Q: The target is ThiS, a sulfur carrier protein from Pseudomonadota, and the binder is a nanobody.

Target: MPKTEGGGNKLKTENTINIEINTTPFQVAKQSTVESALTEFNAKPPYAVLLNEQFLPNSLYPRTRLTEGDKLEVISAIQGG

Starting design: QVQLQESGGGLVQAGGSLRLSCAASGNTSGILLSGWYRQAPGKEREFVASINWNGITKYADSVKGRFTISRDNAKNTVYLQMNSLKPEDTAVYYCAVLRLEDPESDDFQQYWGQGTQVTVSS

Modelled complex:
């Protein structure tokens, strides 16, 4: 039996989902919310969020659960761009 | 607040082309993203294309290579050039913009147009 990769926890593969944040692959626990994913991503306000190309108001972040293959886009509202 | 008006829809034969326009009026400063969505009868509204304030574009896989989004900032107008149209492109097309309402806060608002019908006959 080879060693588990990365010293892993089987929760990494069986209890996680794969999403993208700003086109970068990202792995989160099953049942994660958009809010928890933004915290793990370390998103810095002010920003807007699209979930699968749909605008998501910030009031919905704690109640919106992610699913396998979801695509988040965090759009920074920077001055002077 | 922003008002959006789509135009340019209509009936076209498969293989044909249409150009949609979305004219924005009102307070158009602070628009971060402009885009097109469509809704066919009995289906959910789906993303078609977007262009951000830096000019970066995105397209749904189903339209990539056939549709082109562009913008004329002097006219506050966003365009969708639709080429090689298929019956599957038949839908009401909606323009949407995402605007930062207050730079001092995380206050964003999405605005929608009323839609323009595109019908592609076989």
């Amino acid at each position: 039996m080879p060693k588990t990769e990365g010293g892993g926890n089987k929760l990494k593969t069986e209890n996680t989902i794969n999403i993208e944040i700003n086109t970068t692959p990202f792995q989160v626990a099953k049942q994660s919310t958009v809010e928890s994913a933004l915290t793990e991503f370390n998103a810095k306000p002010p920003y807007a969020v699209l979930l699968n190309e749909q605008f998501l108001p910030n009031s919905l972040y704690p109640r919106t659960r992610l699913t396998e293959g979801d695509k988040l886009e965090v759009i920074s509202a920077i001055q002077g761009g | 607040q922003v008002q959006l008006q789509e135009s340019g829809g209509g009936l076209v034969q498969a293989g044909g082309s249409l150009r949609l326009s979305c004219a924005a009026s009102g307070n158009t400063s602070g628009i971060l993203l402009s885009g097109w969505y469509r809704q066919a009868p009995g289906k959910e509204r789906e993303f078609v294309a977007s262009i951000n304030w830096n000019g970066i574009t995105k397209y749904a896989d189903s339209v990539k290579g056939r549709f082109t989004i562009s913008r004329d900032n002097a006219k506050n107008t966003v365009y969708l050039q639709m080429n090689s149209l298929k019956p599957e492109d038949t839908a009401v097309y909606y323009c949407a913009v995402l605007r930062l309402e207050d730079p001092e806060s995380d206050d964003f608002q999405q605005y929608w147009g009323q839609g323009t019908q595109v019908t592609v006959s076989s």

Numbering each chain sequentially, where is the site?

A: It centers on the target's strand residues Tyr47, Ala48, Leu50 and Ile75, bordered by Pro46, Glu53, Phe55, Asn58, Glu73 and Ala77. All structures and outcomes here come from prediction rather than measurement.

Q: The first step is W53T/L98N. The binder's Trp53 lies against the target's Ile78, Gly80 and Gly81, and its Leu98 against Phe55. Does this hurt or help?

A: It hurts predicted binding badly, and no reliable placement emerges. Both side chains become smaller and more polar, probably sacrificing hydrophobic contact.

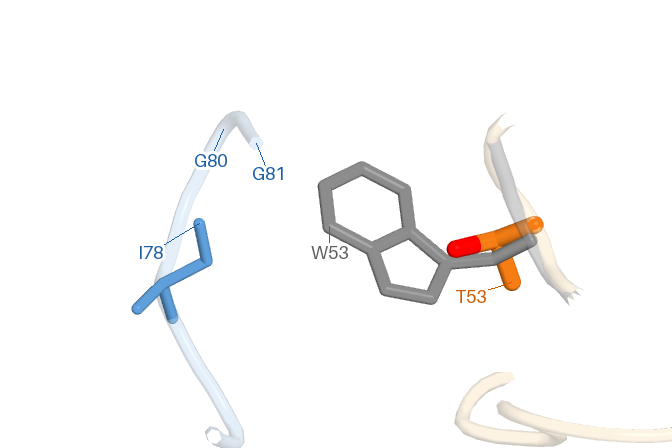
W53T overlaid on the earlier pose near Ile78, Gly80 and Gly81, with the old side chain gray, the new orange and target residues blue. These views use one predicted model apiece and draw its polar contacts as dashes; the text goes by what most predictions agree on, which may be fewer bonds.

Q: The binder's Ile56, in CDR2, has no consistent contact. Does I56R weaken or strengthen the grip?

A: Neither, in the prediction. Arg56 forms a salt bridge with the target's Glu73, perhaps adding little because the binder's Lys58 already pairs with it. The starting design stays.

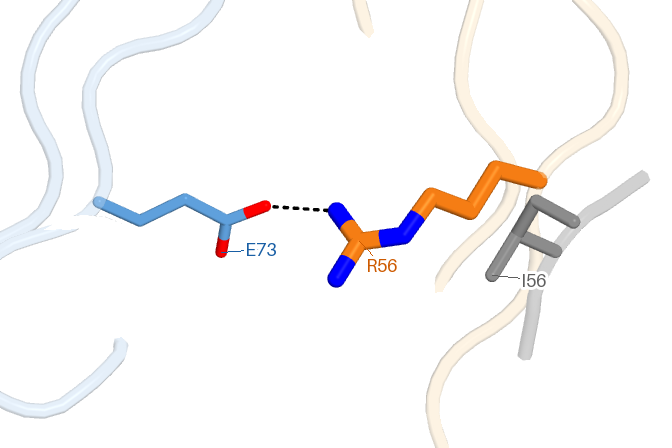
I56R beside the target's Glu73.

Q: In CDR3, Leu100 grazes the target's Ala77, while Phe108 contacts Tyr47, Ala48, Phe55 and Ala77. How does L100Y/F108P compare?

A: It is predicted to bind far more weakly, with no dependable pose. Proline removes a central ring and constrains the backbone, though Tyr100 may also contribute.

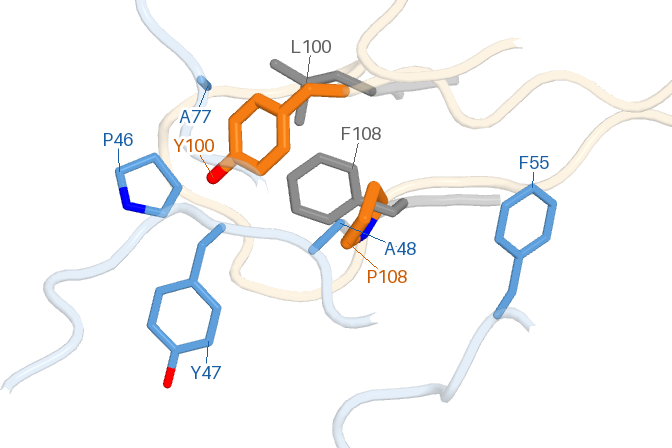
L100Y/F108P with the target's Pro46, Tyr47, Ala48, Phe55 and Ala77.

Q: L33I/F108W changes that same phenylalanine and CDR1's Leu33, which touches the target's Leu50. Does it hurt or help?

A: It hurts greatly in the model, leaving the pose uncertain. Tryptophan may be too large for the space, but the changes are not separated.

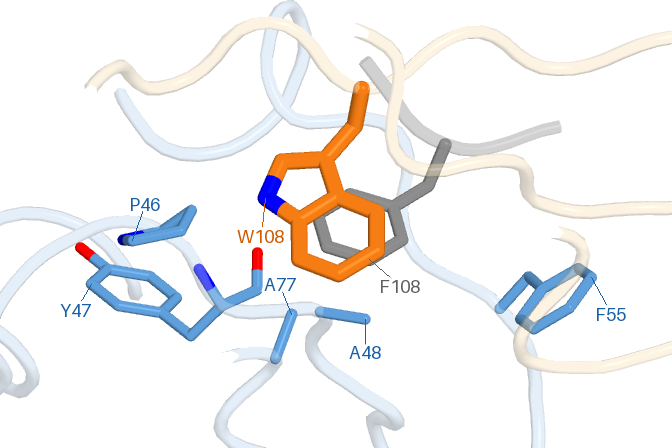
F108W among the target's Pro46, Tyr47, Ala48, Phe55 and Ala77.

Q: Does L33M/L98F, replacing the leucines against the target's Leu50 and Phe55, weaken or strengthen the grip?

A: It sharply weakens the predicted grip, and no convincing complex forms. Both remain hydrophobic, so shape is the likelier problem.

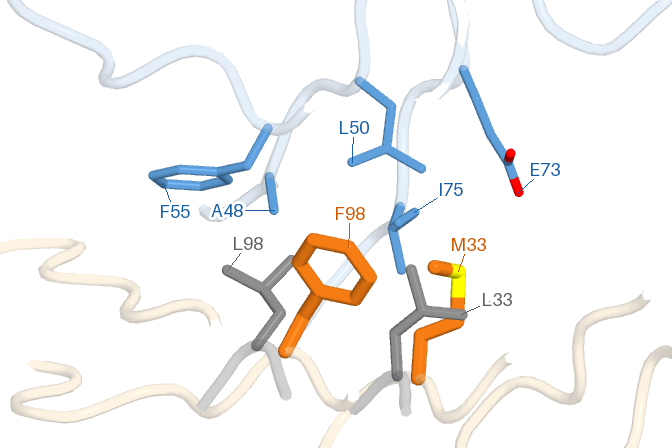
L33M/L98F near the target's Ala48, Leu50, Phe55 and Ile75.

Q: In CDR3, Ser105 brushes the target's Pro46. Asp106 rests on Pro46 and hydrogen-bonds to Tyr47's backbone and, through its own backbone, to Asn58. How does S105R/D106E compare?

A: Predicted binding is about the same, so it is not kept. Arg105 finds no lasting partner. Glu106 loses the hydrogen bonds but lies against Pro45 and Pro46, which may compensate.

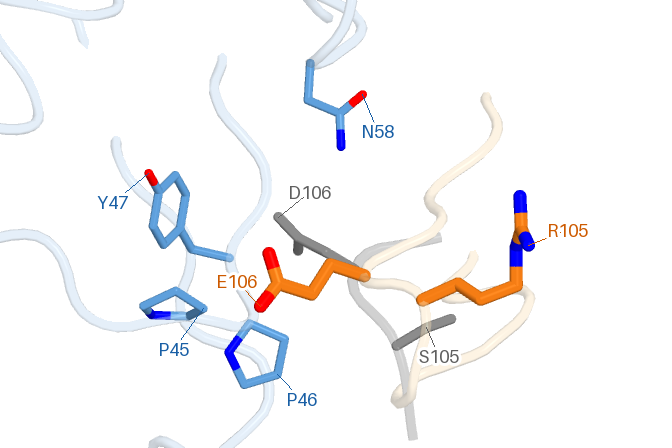
S105R/D106E near the target's Pro45, Pro46, Tyr47 and Asn58.

Q: Does L98I, at the leucine contacting the target's Phe55, hurt or help?

A: It helps predicted binding and gives the new working design. Ile98 still meets Phe55, while the binder's Leu32 gains Ala48 and Ser105's backbone hydrogen-bonds to Asn58. Branching nearer the backbone may seat the surrounding loops better.

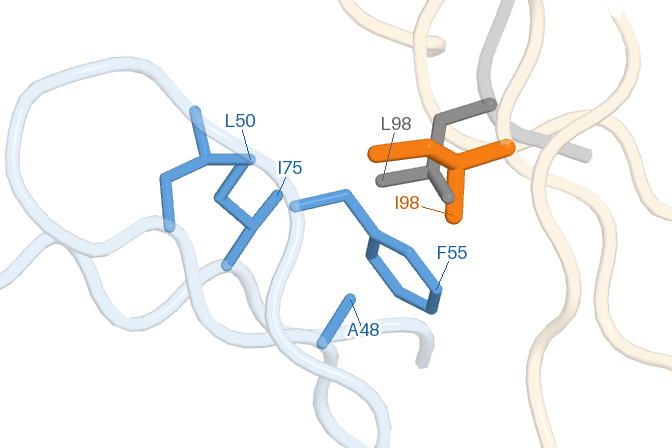
L98I with the target's Ala48, Leu50, Phe55 and Ile75.

Q: The binder's Leu32 touches the target's Ala48, Ile75 and Ala77, and its Gln110 touches Phe55. Does L32V/Q110W weaken or strengthen the grip?

A: The modelled grip is much weaker. Val32 misses Ala48 and Ser105's hydrogen bond disappears, although Trp110 keeps Phe55 and Leu100 gains Pro46. Valine may be too short, or tryptophan too bulky.

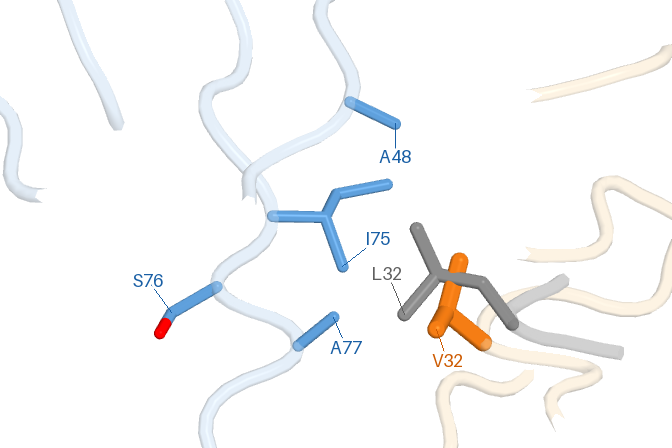
L32V beside the target's Ala48, Ile75, Ser76 and Ala77.

Q: The binder's Leu33 now contacts the target's Ile75, and its Asp107 skims Asn58. How does L33I/D107E compare?

A: It is expected to bind much as the working design does, and is dropped. Both conservative replacements keep their contacts, though binder residues 105 and 106 lose their backbone bonds to Asn58. Tolerance of Ile33 here casts suspicion on Trp108 in the earlier pair.

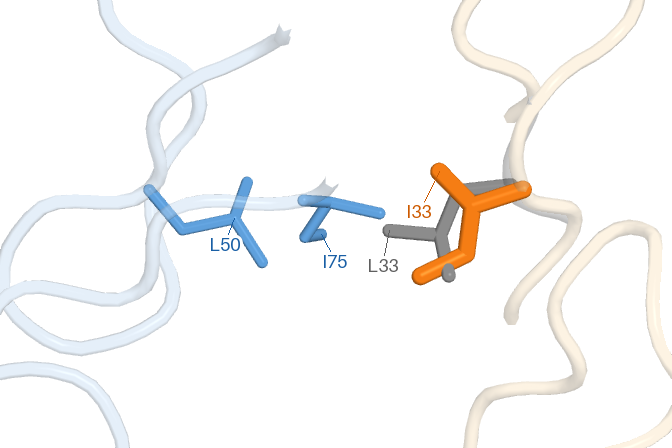
L33I near the target's Leu50 and Ile75.

Q: CDR2's Asn54 has no regular contact, while Asp106 touches the target's Pro46 and bonds to Tyr47 and Asn58. Does N54G/D106N hurt or help?

A: It helps in the prediction, and both changes carry forward. Gly54 makes no lasting contact, and Asn106 keeps the hydrogen bonds but leaves Pro46. A neutral amide may be easier to bury than a charge, or glycine may relax CDR2. The contacts cannot decide.

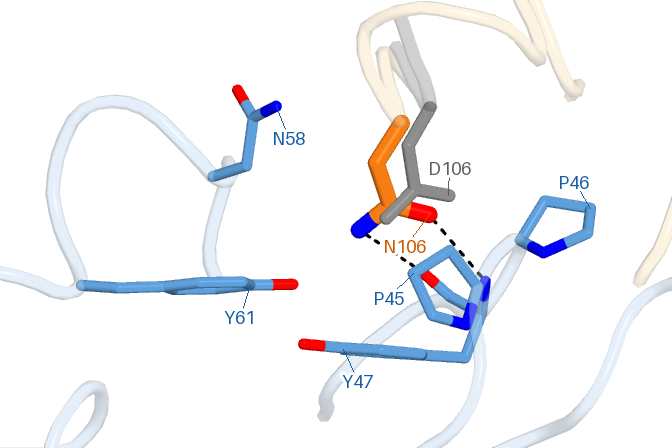
D106N with the target's Pro45, Pro46, Tyr47, Asn58 and Tyr61.

Q: The binder's Phe108 spans the target's Pro46, Tyr47, Ala48, Phe55 and Ala77, and its Gln109 grazes Phe55. Does F108I/Q109W weaken or strengthen the grip?

A: It weakens the predicted grip. Ile108 misses Pro46 and Ala77, and Trp109 remains peripheral. Asn106 gains Pro46, but Leu32 loses Ile75 and Ser105 its hydrogen bond. Isoleucine probably fills this broad patch less well.

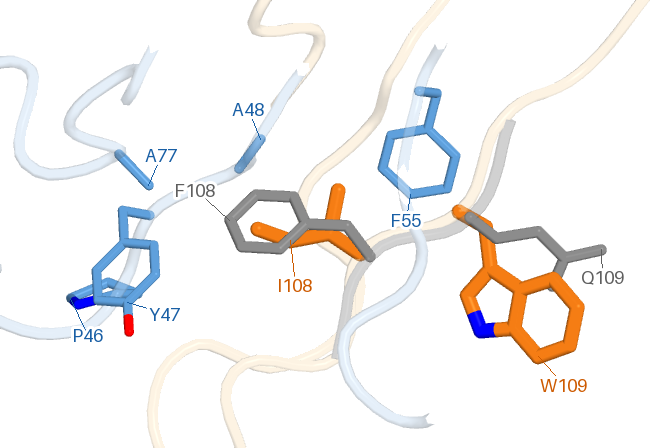
F108I/Q109W near the target's Pro46, Tyr47, Ala48, Phe55 and Ala77.

Q: How does N106F/Q110W compare, replacing the asparagine bonded to the target's Tyr47 and Asn58 and the glutamine against Phe55?

A: Predicted binding is far weaker, without a trustworthy pose. Phenylalanine's side chain cannot make asparagine's hydrogen bond, but Trp110, now in another poor variant, is also suspect.

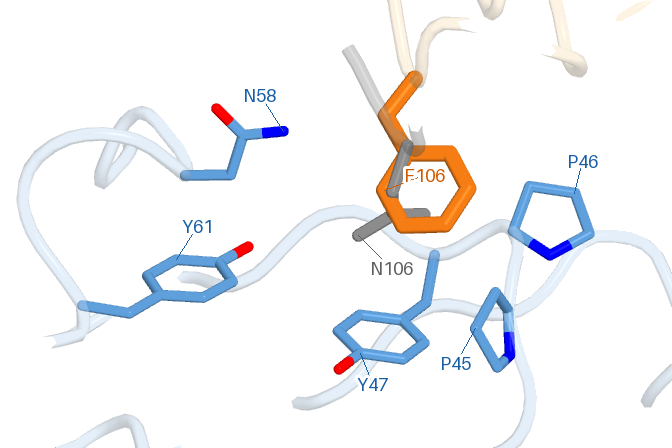
N106F beside the target's Pro45, Pro46, Tyr47, Asn58 and Tyr61.

Q: The binder's Asp107 only skims the target's Asn58. Does D107G hurt or help?

A: Neither, as modelled, so the working design stays. Gly107 skims Asn58 too, suggesting that this side chain contributes little.

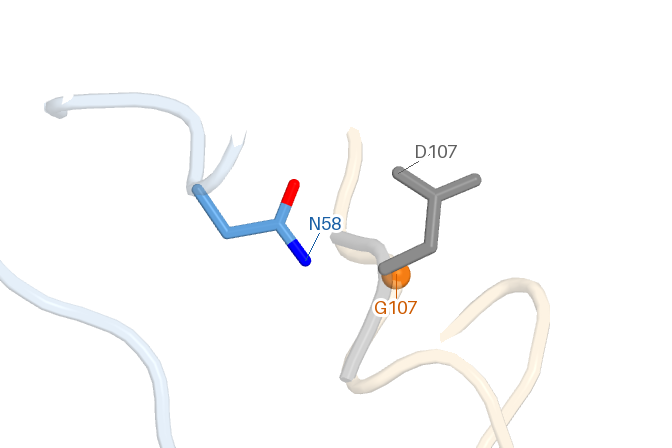
D107G next to the target's Asn58.

Q: The binder's Ile98 sits against the target's Phe55. Does I98F weaken or strengthen the grip?

A: It greatly weakens the predicted grip, and the pose becomes unreliable. With no other change, this suggests that a ring does not fit here.

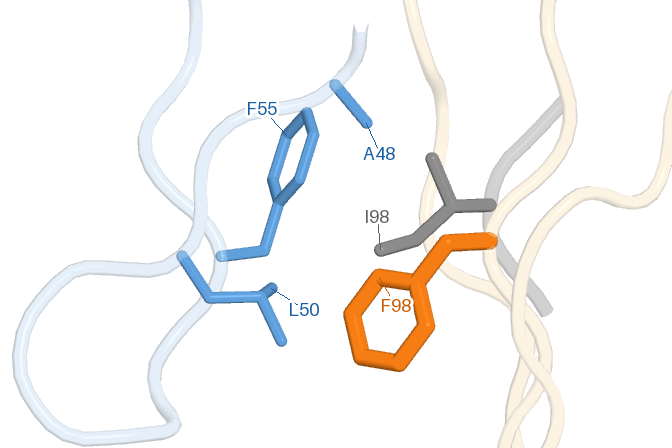
I98F with the target's Ala48, Leu50 and Phe55.

Q: The binder's Ser105 and Asn106 both hydrogen-bond to the target's Asn58, and Asn106 also to Tyr47. How does S105G/N106G compare?

A: It is predicted to bind more weakly. Those bonds vanish, leaving Gly106 only brushing Pro46 and Asn58. Adjacent glycines probably loosen the loop and, unlike Glu106, offer no compensating contact.

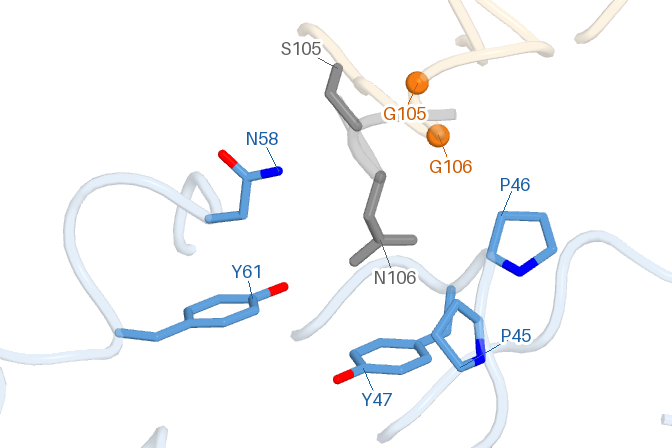
S105G/N106G near the target's Pro45, Pro46, Tyr47, Asn58 and Tyr61.

Q: Does I98W, again at the isoleucine against the target's Phe55, hurt or help?

A: It hurts predicted binding severely, with no credible placement. Like phenylalanine, tryptophan probably crowds a space suited to leucine or isoleucine.

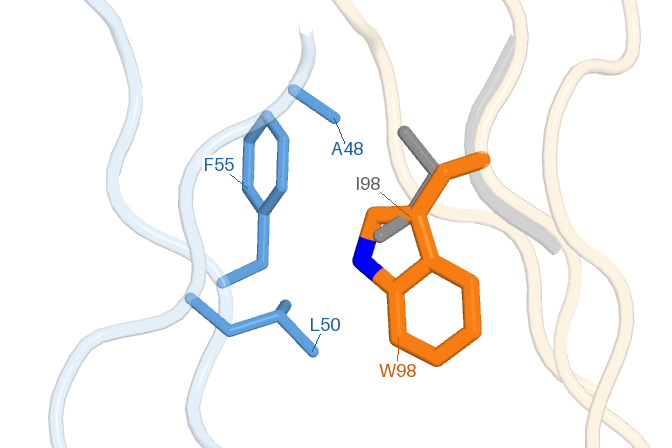
I98W with the target's Ala48, Leu50 and Phe55.

Q: The binder's Leu32 contacts the target's Ala48, Ile75 and Ala77, while Leu33 now only grazes Leu50 and Ile75. Does L32I/L33Y weaken or strengthen the grip?

A: It strengthens the predicted grip, and both changes are kept. Ile32 gives up Ala48, but Tyr33 settles against Leu50 and Ile75, and Ile98 gains Leu50. The ring may fill spare room, though neither change is isolated.

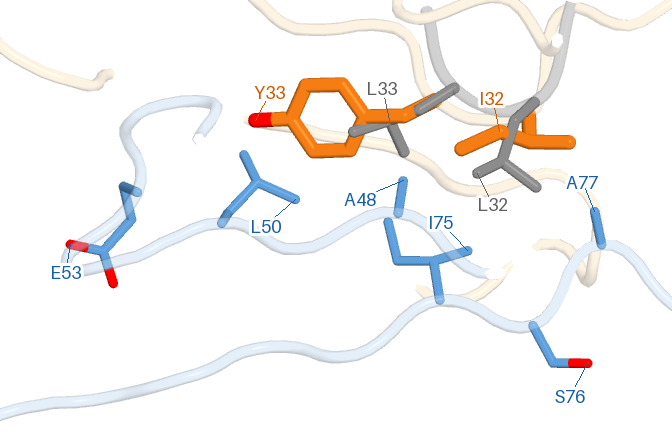
L32I/L33Y near the target's Ala48, Leu50, Glu53, Ile75 and Ala77.

Q: Which design is best overall?

A: The one carrying L32I/L33Y/N54G/L98I/D106N, which has a confidently modelled interface and far better predicted binding than the start.

Final design: QVQLQESGGGLVQAGGSLRLSCAASGNTSGIIYSGWYRQAPGKEREFVASINWGGITKYADSVKGRFTISRDNAKNTVYLQMNSLKPEDTAVYYCAVIRLEDPESNDFQQYWGQGTQVTVSS

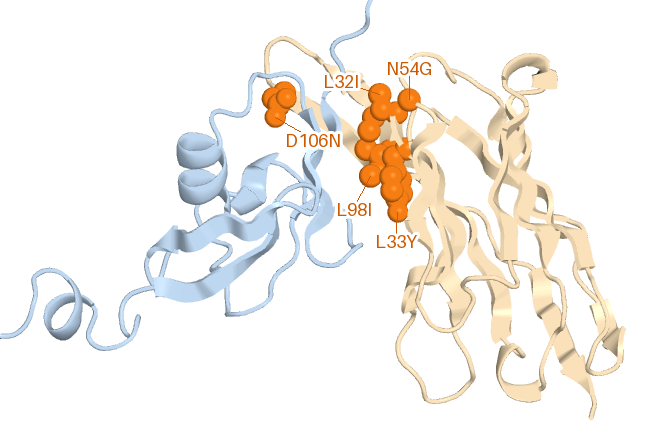
The final complex, target pale blue and binder pale orange, with changed side chains as orange spheres.

Q: What does this target want from a binder?

A: The predictions favor closely fitted hydrophobic side chains over the target's Ala48, Leu50, Phe55, Ile75 and Ala77. On the binder, that means Ile98, Phe108, and Ile32 together with Tyr33.

Around that core, they favor a small polar residue such as Asn106, bonded to the target's Tyr47 and Asn58. The binder also retains Tyr37 and Phe47 against Glu53, Lys58 paired with Glu53 and Glu73, Trp53 by Ser76 and Gln79, and Gln110 on Phe55. Position 107 appears tolerant, and an extra salt bridge to Glu73 brings no clear gain.

The clearest thing to avoid is an aromatic ring at 98. Replacing Phe108, putting tryptophan at 110 and placing glycines at both 105 and 106 also fare poorly in the predictions, although that evidence comes only from paired changes.